The target is a bacterial transcriptional regulator of the Spx/MgsR family.

Target sequence: MKVYGIKNCDTVKKALKFLEENKIDYTFVDYKKTPPTKSDIARWKKEFGELPVNKRGPTFRKIKDAFEAASAAEKVQLLIDNTSAIKRPLVEVDGKAILLGFDASEWSAKL

Starting nanobody, numbered sequentially along the chain: QVQLVESGGGLVQPGRSLRLSCAASGYTYGLLYSAWYRQAPGKQRELVASINILGSTNYADSVKGRFTISRDNGKNTVYLQMNSLKPEDTAVYYCNVGYKVYWGQGTQVTVSS

All structures and effects here are computed predictions, not measurements, and real binding may differ.

## Mutant 1: Tyr99→Arg/Lys100→Ile

We begin in the binder's CDR3 with Tyr99→Arg/Lys100→Ile. The starting design has no reliable placement on the target, so neither old residue has known partners. Relative to that design, the pair weakens the predicted association. The mutant cannot be placed either, which leaves the loss unexplained, and the starting design remains the current lead.

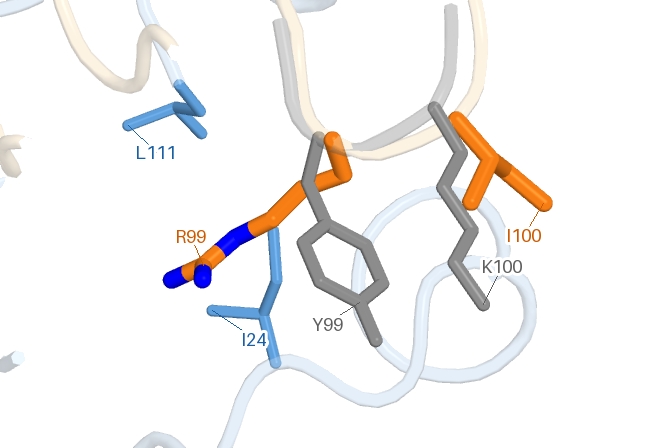
Tyr99→Arg/Lys100→Ile near target Ile24 and Leu111, with the old binder laid onto the new pose, old side chains gray, new ones orange and target residues blue. Each close-up shows one of several predicted models, with close polar atoms joined by dashes; the description keeps to bonds found in a majority of the models.

## Mutant 2: Leu31→Ile

Leu31→Ile shifts the branch point of a hydrophobic CDR1 side chain, again with no assignable contacts. The substitution leaves predicted binding about unchanged. The pose is still unresolved, perhaps because so conservative a swap offers the target little new, and Leu31 stays.

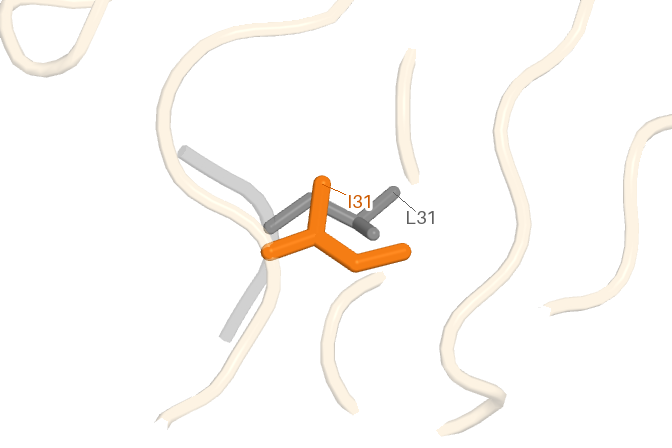
Leu31→Ile, with no target residue close enough to be drawn.

## Mutant 3: Leu54→Arg/Gly98→Leu

Leu54→Arg/Gly98→Leu puts a charge in CDR2 and a hydrophobic side chain in CDR3, where neither old residue has a defined partner. What the pair produces is tighter predicted binding, and the mutant becomes the current lead.

The binder now settles against the target's C-terminal end and the surfaces beside it. Its Leu98 rests on Val93 in a target strand, while its Arg54 just grazes target Phe18 and Ser108. The new hydrophobic contact is a plausible anchor, but the two substitutions arrive together and neither can take the credit alone.

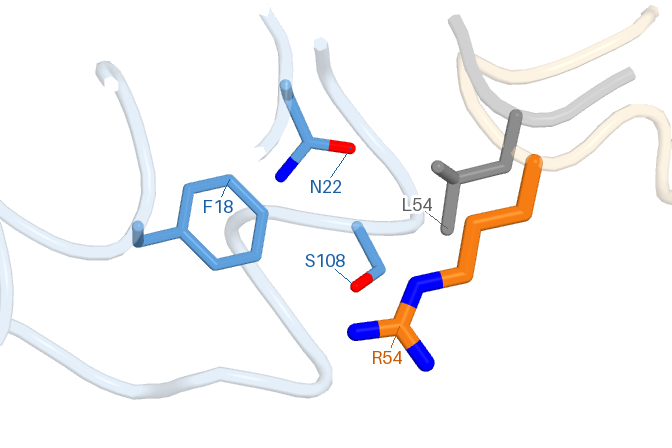
Leu54→Arg with target Phe18, Asn22 and Ser108.

## Mutant 4: Val101→Ser

Val101→Ser puts a small polar residue in place of a CDR3 valine that touches target Val93. With this change, the complex is expected to form about as readily, and the current lead keeps valine.

Ser101 lies against target Lys96 and hydrogen-bonds to it through the binder's backbone. Binder Arg54 gains a hydrogen bond to target Asn22, and binder Tyr102 reaches Lys96 but loses its bond to target Asp94. Binder Asn52 also slips off target Ser108 and Ala109. These gains and losses probably cancel.

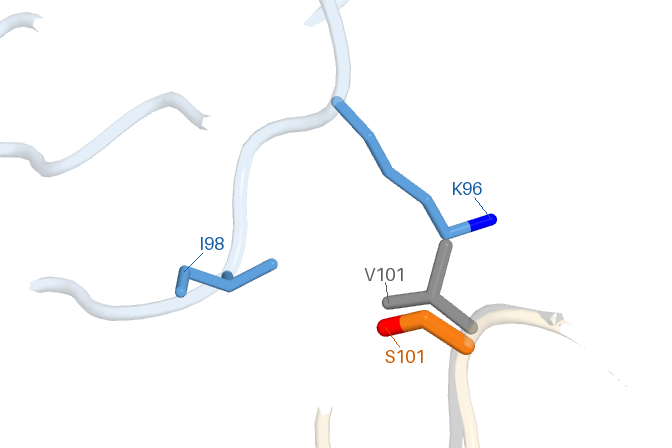
Val101→Ser with target Lys96 and Ile98, the old binder laid onto the new pose.

## Mutant 5: Tyr102→Lys

Tyr102→Lys replaces a CDR3 tyrosine that covers target Val93 and Asp94 and hydrogen-bonds to the latter. The prediction marks it as affinity-reducing, so it is dropped. No dependable pose remains. Lysine might seem a natural partner for aspartate, but its charge apparently cannot replace a ring that serves both a hydrophobic and a polar neighbour.

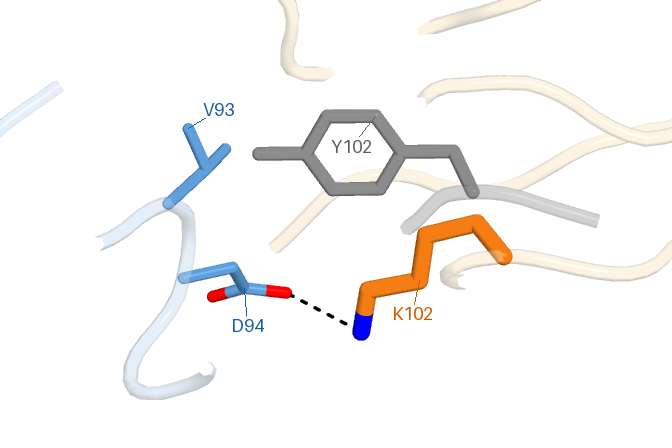
Tyr102→Lys with target Val93 and Asp94.

## Mutant 6: Ile53→Pro/Tyr99→Trp

Ile53→Pro/Tyr99→Trp alters two loops. In CDR2, Ile53 touches target Asn22, Ser108 and Leu111 and shares a main-chain hydrogen bond with Leu111; in CDR3, Tyr99 leans on target Lys110. Relative to the current lead, the pair greatly weakens the modelled association and is discarded.

The binder loses its defined position. Proline has no amide hydrogen and restricts the backbone, so it could disrupt the pairing with Leu111, though the bulkier tryptophan may also contribute.

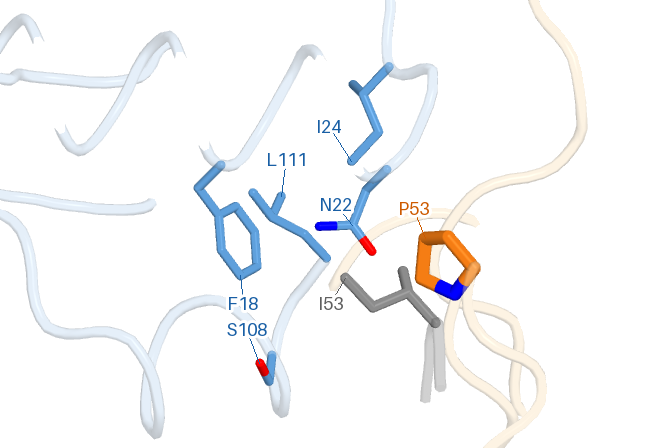
Ile53→Pro with target Phe18, Asn22, Ile24, Ser108 and Leu111.

## Mutant 7: Tyr29→Phe/Lys100→Pro

Tyr29→Phe/Lys100→Pro changes two hydrogen-bonding residues. Tyr29 in CDR1 touches target Met1 and bonds to its backbone, while the backbone of Lys100 in CDR3 bonds to target Lys96. The pair sharply weakens predicted binding, and neither change is kept.

No convincing pose emerges. Phenylalanine lacks the hydroxyl and proline may distort CDR3, so both bonds are at risk, but we cannot separate the effects.

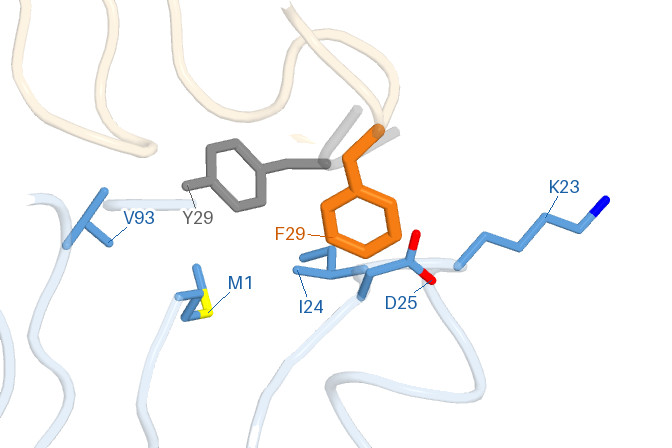
Tyr29→Phe with target Met1, Lys23, Ile24, Asp25 and Val93, the mutant laid onto the earlier design's pose.

## Mutant 8: Tyr33→Ile/Tyr99→Arg

Tyr33→Ile/Tyr99→Arg removes two binder rings that meet target Lys110, with Tyr33 of CDR1 also reaching target Leu111. What this produces is weaker predicted binding, and the current lead stands.

The mutant's placement is uncertain. Aromatic faces suit the long hydrocarbon stem of lysine, and arginine would bring like charges together, so either substitution could be responsible.

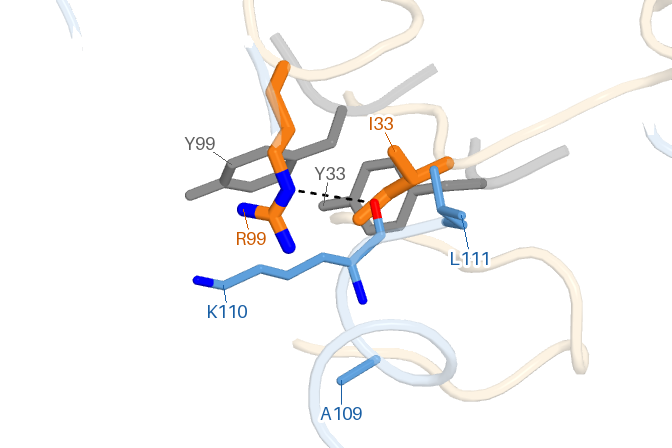
Tyr33→Ile/Tyr99→Arg with target Ala109, Lys110 and Leu111.

## Mutant 9: Leu98→Met

Leu98→Met exchanges the branched CDR3 side chain on target Val93 for a longer, unbranched one. With methionine there, the complex is expected to form more readily, and this becomes the current lead.

Met98 still rests on Val93, so the contacts alone do not explain the gain. Its flexibility may let it fit the same hydrophobic surface more comfortably.

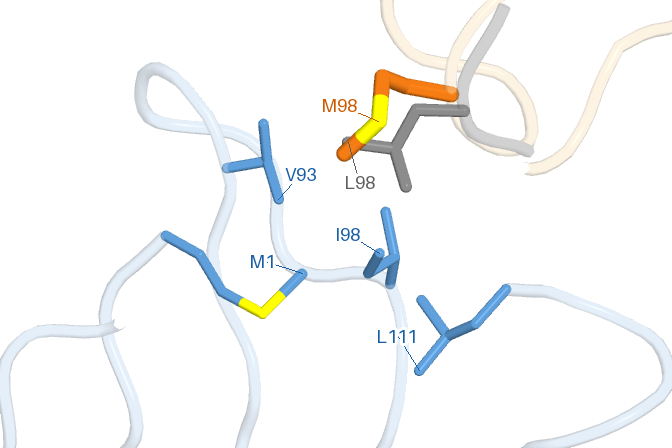
Leu98→Met with target Met1, Val93, Ile98 and Leu111.

## Mutant 10: Tyr33→Thr/Asn52→Gln

Tyr33→Thr/Asn52→Gln shrinks the residue lying on target Lys110 and Leu111, and lengthens a CDR2 residue that touches target Ser108 and bonds to its backbone. The pair is predicted to be strongly affinity-reducing and is not carried forward.

Thr33 hydrogen-bonds to the target backbone at Ser108 and Leu111 and touches Ala109 and Leu111, while Gln52 meets Ser108 and Ala109 without the old bond. Binder Leu32 reaches Leu111 and binder Tyr99 gains a main-chain bond with Lys110, but binder Ile53 loses its own with Leu111. The new contacts apparently do not repay the missing ring and the original bonds.

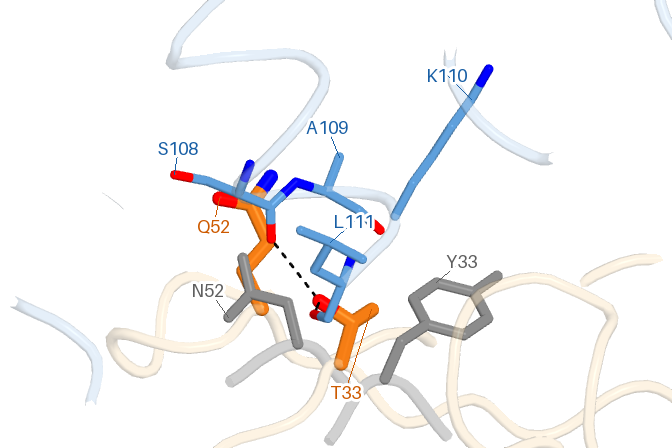
Tyr33→Thr/Asn52→Gln with target Ser108, Ala109, Lys110 and Leu111.

## Mutant 11: Leu32→Val

Leu32→Val shortens a CDR1 side chain that touches target Ile24. Relative to the current lead, it does not appreciably alter the predicted association, and leucine is retained. Val32 makes no consistent target contact, and binder Asn52 no longer nestles against target Ser108, which suggests that both lost contacts are peripheral.

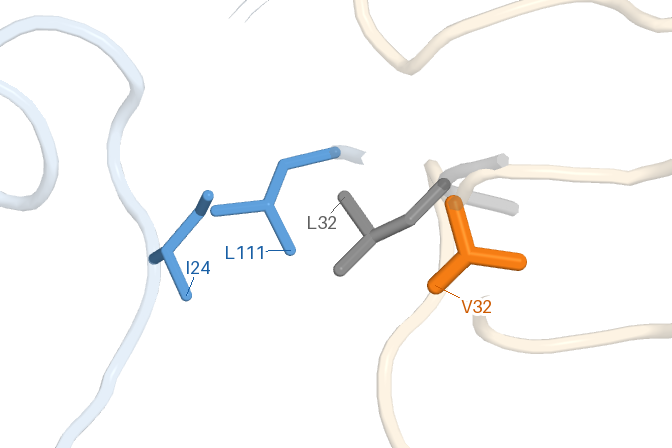
Leu32→Val with target Ile24 and Leu111.

## Mutant 12: Ile53→Leu/Tyr99→Arg

Next is Ile53→Leu/Tyr99→Arg. In the current lead, Ile53 touches target Asn22, Ile24 and Leu111, with the main-chain bond to Leu111, and Tyr99 lies on target Lys110. The pair greatly weakens computed binding and is set aside.

Leu53 keeps those contacts and adds target Phe18, and Arg99 still meets Lys110, so lost contacts are not the explanation. Repulsion between arginine and lysine is a reasonable suspect, although neither substitution is tested alone.

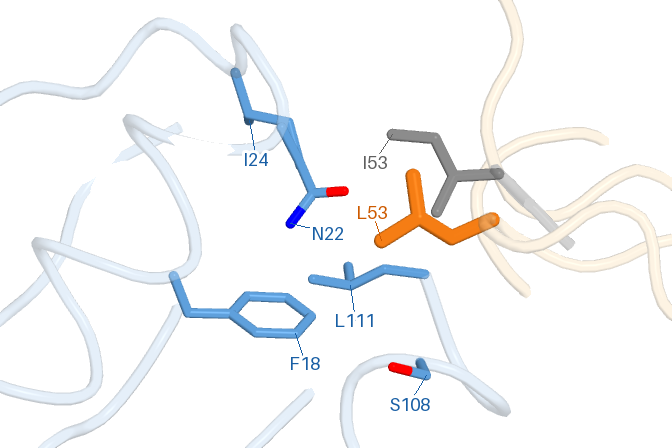
Ile53→Leu with target Phe18, Asn22, Ile24, Ser108 and Leu111.

## Mutant 13: Tyr33→Val

Tyr33→Val changes only the CDR1 ring that spans target Lys110 and Leu111. The result is much weaker predicted binding, so tyrosine stays.

The binder can no longer be placed with any assurance, and here the loss belongs to position 33 alone. Isoleucine and threonine also appear in poorer mutants, consistent with small β-branched side chains failing to cover the surface that the ring does.

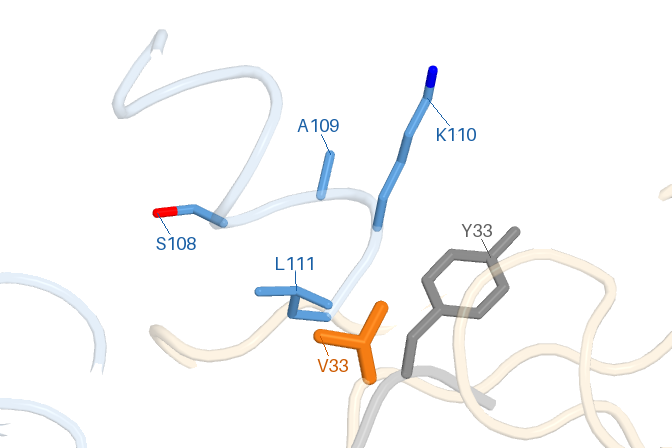
Tyr33→Val with target Ser108, Ala109, Lys110 and Leu111.

## Mutant 14: Ile53→Phe

Ile53→Phe enlarges the CDR2 residue seated among target Asn22, Ile24 and Leu111. If the binder takes this substitution, the complex is predicted to form more readily, and the mutant becomes the current lead.

Phe53 preserves those contacts and the main-chain bond with Leu111, and extends to target Phe18 and Ser108. Binder Val101 also picks up target Lys96. The ring probably fills the largely hydrophobic space between the two target helices more completely. Leucine reaches Phe18 too, but its pairing with Tyr99→Arg prevents a fair comparison.

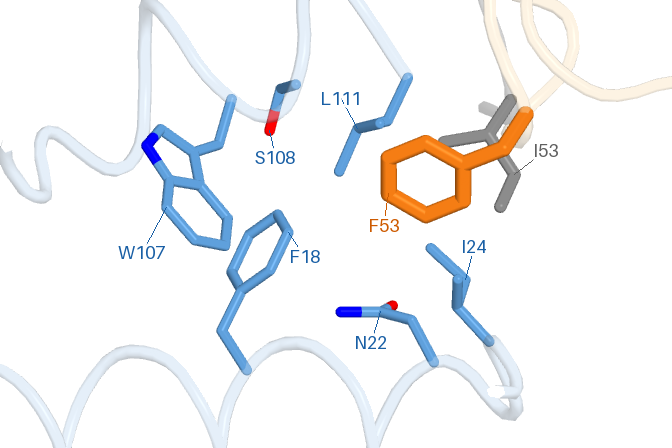
Ile53→Phe with target Phe18, Asn22, Ile24, Trp107, Ser108 and Leu111.

## Mutant 15: Val101→Trp

Val101→Trp puts a large ring where the CDR3 valine touches target Val93 and Lys96. The prediction classes it as strongly affinity-reducing, and valine is kept.

Trp101 leaves Val93, meets target Glu47, Lys96 and Ile98, and bonds to the backbone of target Ala97. Binder Met98 gains Lys96 and Ile98, while binder Tyr102 trades target Asp94 for Lys96. Serine also gives up Val93 in an earlier lead, at no evident cost, so the likelier problem is bulk that rearranges the loop.

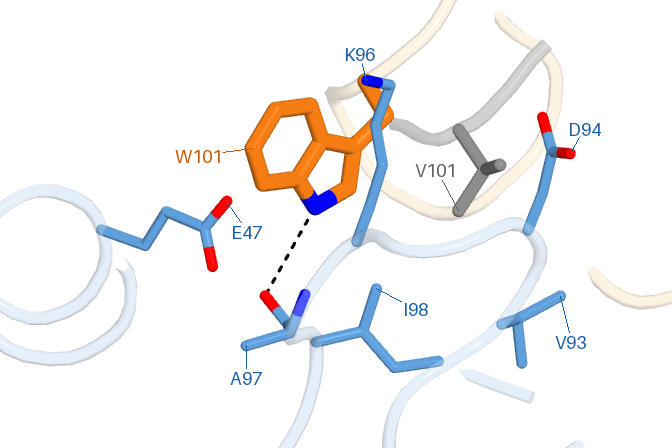
Val101→Trp with target Glu47, Val93, Asp94, Lys96, Ala97 and Ile98.

## Mutant 16: Tyr99→Thr

Tyr99→Thr removes just the CDR3 ring that leans on target Lys110. Relative to the current lead, it greatly weakens the predicted association and is dropped.

Thr99 hydrogen-bonds to the Lys110 backbone but no longer lies against that residue, and binder Tyr29 gains a bond to the backbone of target Met1. Broad aromatic contact seems to be worth more here than these added bonds.

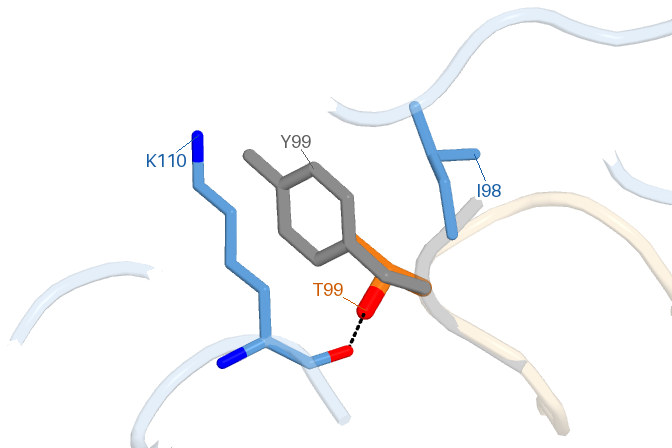
Tyr99→Thr with target Ile98 and Lys110.

## Mutant 17: Phe53→Val/Tyr99→Glu

Phe53→Val/Tyr99→Glu shrinks the residue contacting target Phe18, Asn22, Ile24, Ser108 and Leu111, and replaces the ring on target Lys110 with an acid. The pair severely weakens modelled binding, and the current lead is unchanged.

No trustworthy pose is left. Any attraction between glutamate and lysine appears insufficient to offset losing both rings, though the cost of each change is unknown.

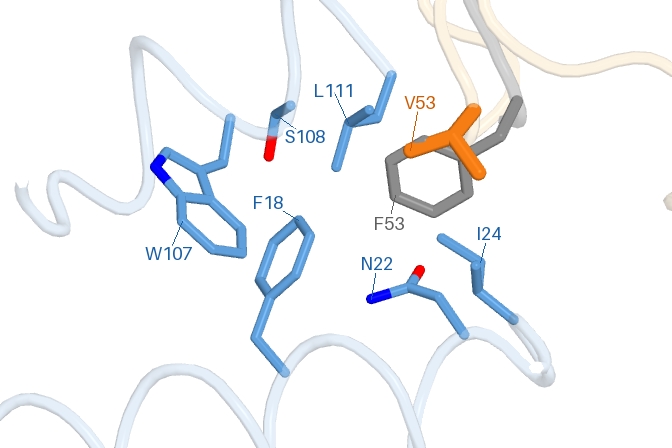
Phe53→Val with target Phe18, Asn22, Ile24, Trp107, Ser108 and Leu111.

## The final design and what the target favors

The best design overall is mutant 14, which carries Ile53→Phe/Leu54→Arg/Gly98→Met. Its predicted binding is far better than that of the start, with moderate confidence in the modelled interface.

Final sequence: QVQLVESGGGLVQPGRSLRLSCAASGYTYGLLYSAWYRQAPGKQRELVASINFRGSTNYADSVKGRFTISRDNGKNTVYLQMNSLKPEDTAVYYCNVMYKVYWGQGTQVTVSS

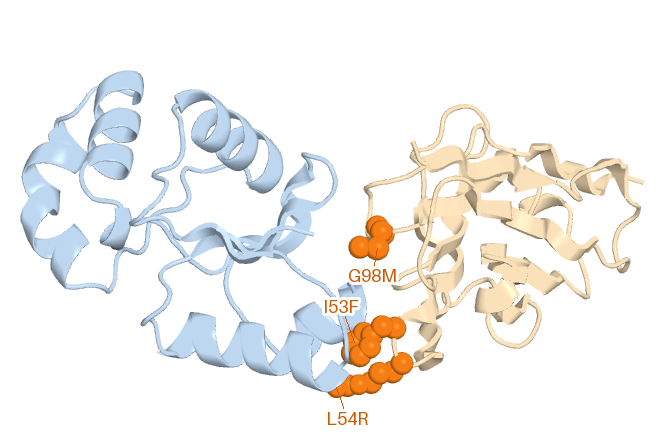
The whole final complex, with the target pale blue, the binder pale orange and the side chains that differ from the start as orange spheres.

The predictions favor a binder that surrounds the target's C-terminal end with aromatic rings. Binder position 53 does best as phenylalanine, seated among target Phe18, Asn22, Ile24, Ser108 and Leu111, with its backbone bonded to that of Leu111. Binder positions 33 and 99 favor tyrosine, both against target Lys110 and the former also against Leu111. Polar residues border this core: binder Asn52 bonds to the backbone of target Ser108, and binder Arg54 to target Asn22 and Ser108, though neither contribution is isolated.

A second patch centres on target Val93. Here the predictions favor a flexible hydrophobic methionine at binder position 98, a small residue such as valine at 101, and tyrosine at 102, reaching target Asp94.

They disfavor small side chains at binder positions 33 and 99, tryptophan at 101 and lysine at 102. Either charge at 99 and proline at 53 or 100 also look risky, on evidence from double mutants only. Extra hydrogen bonds do not appear to compensate for giving up the aromatic cover of target Lys110 and Leu111.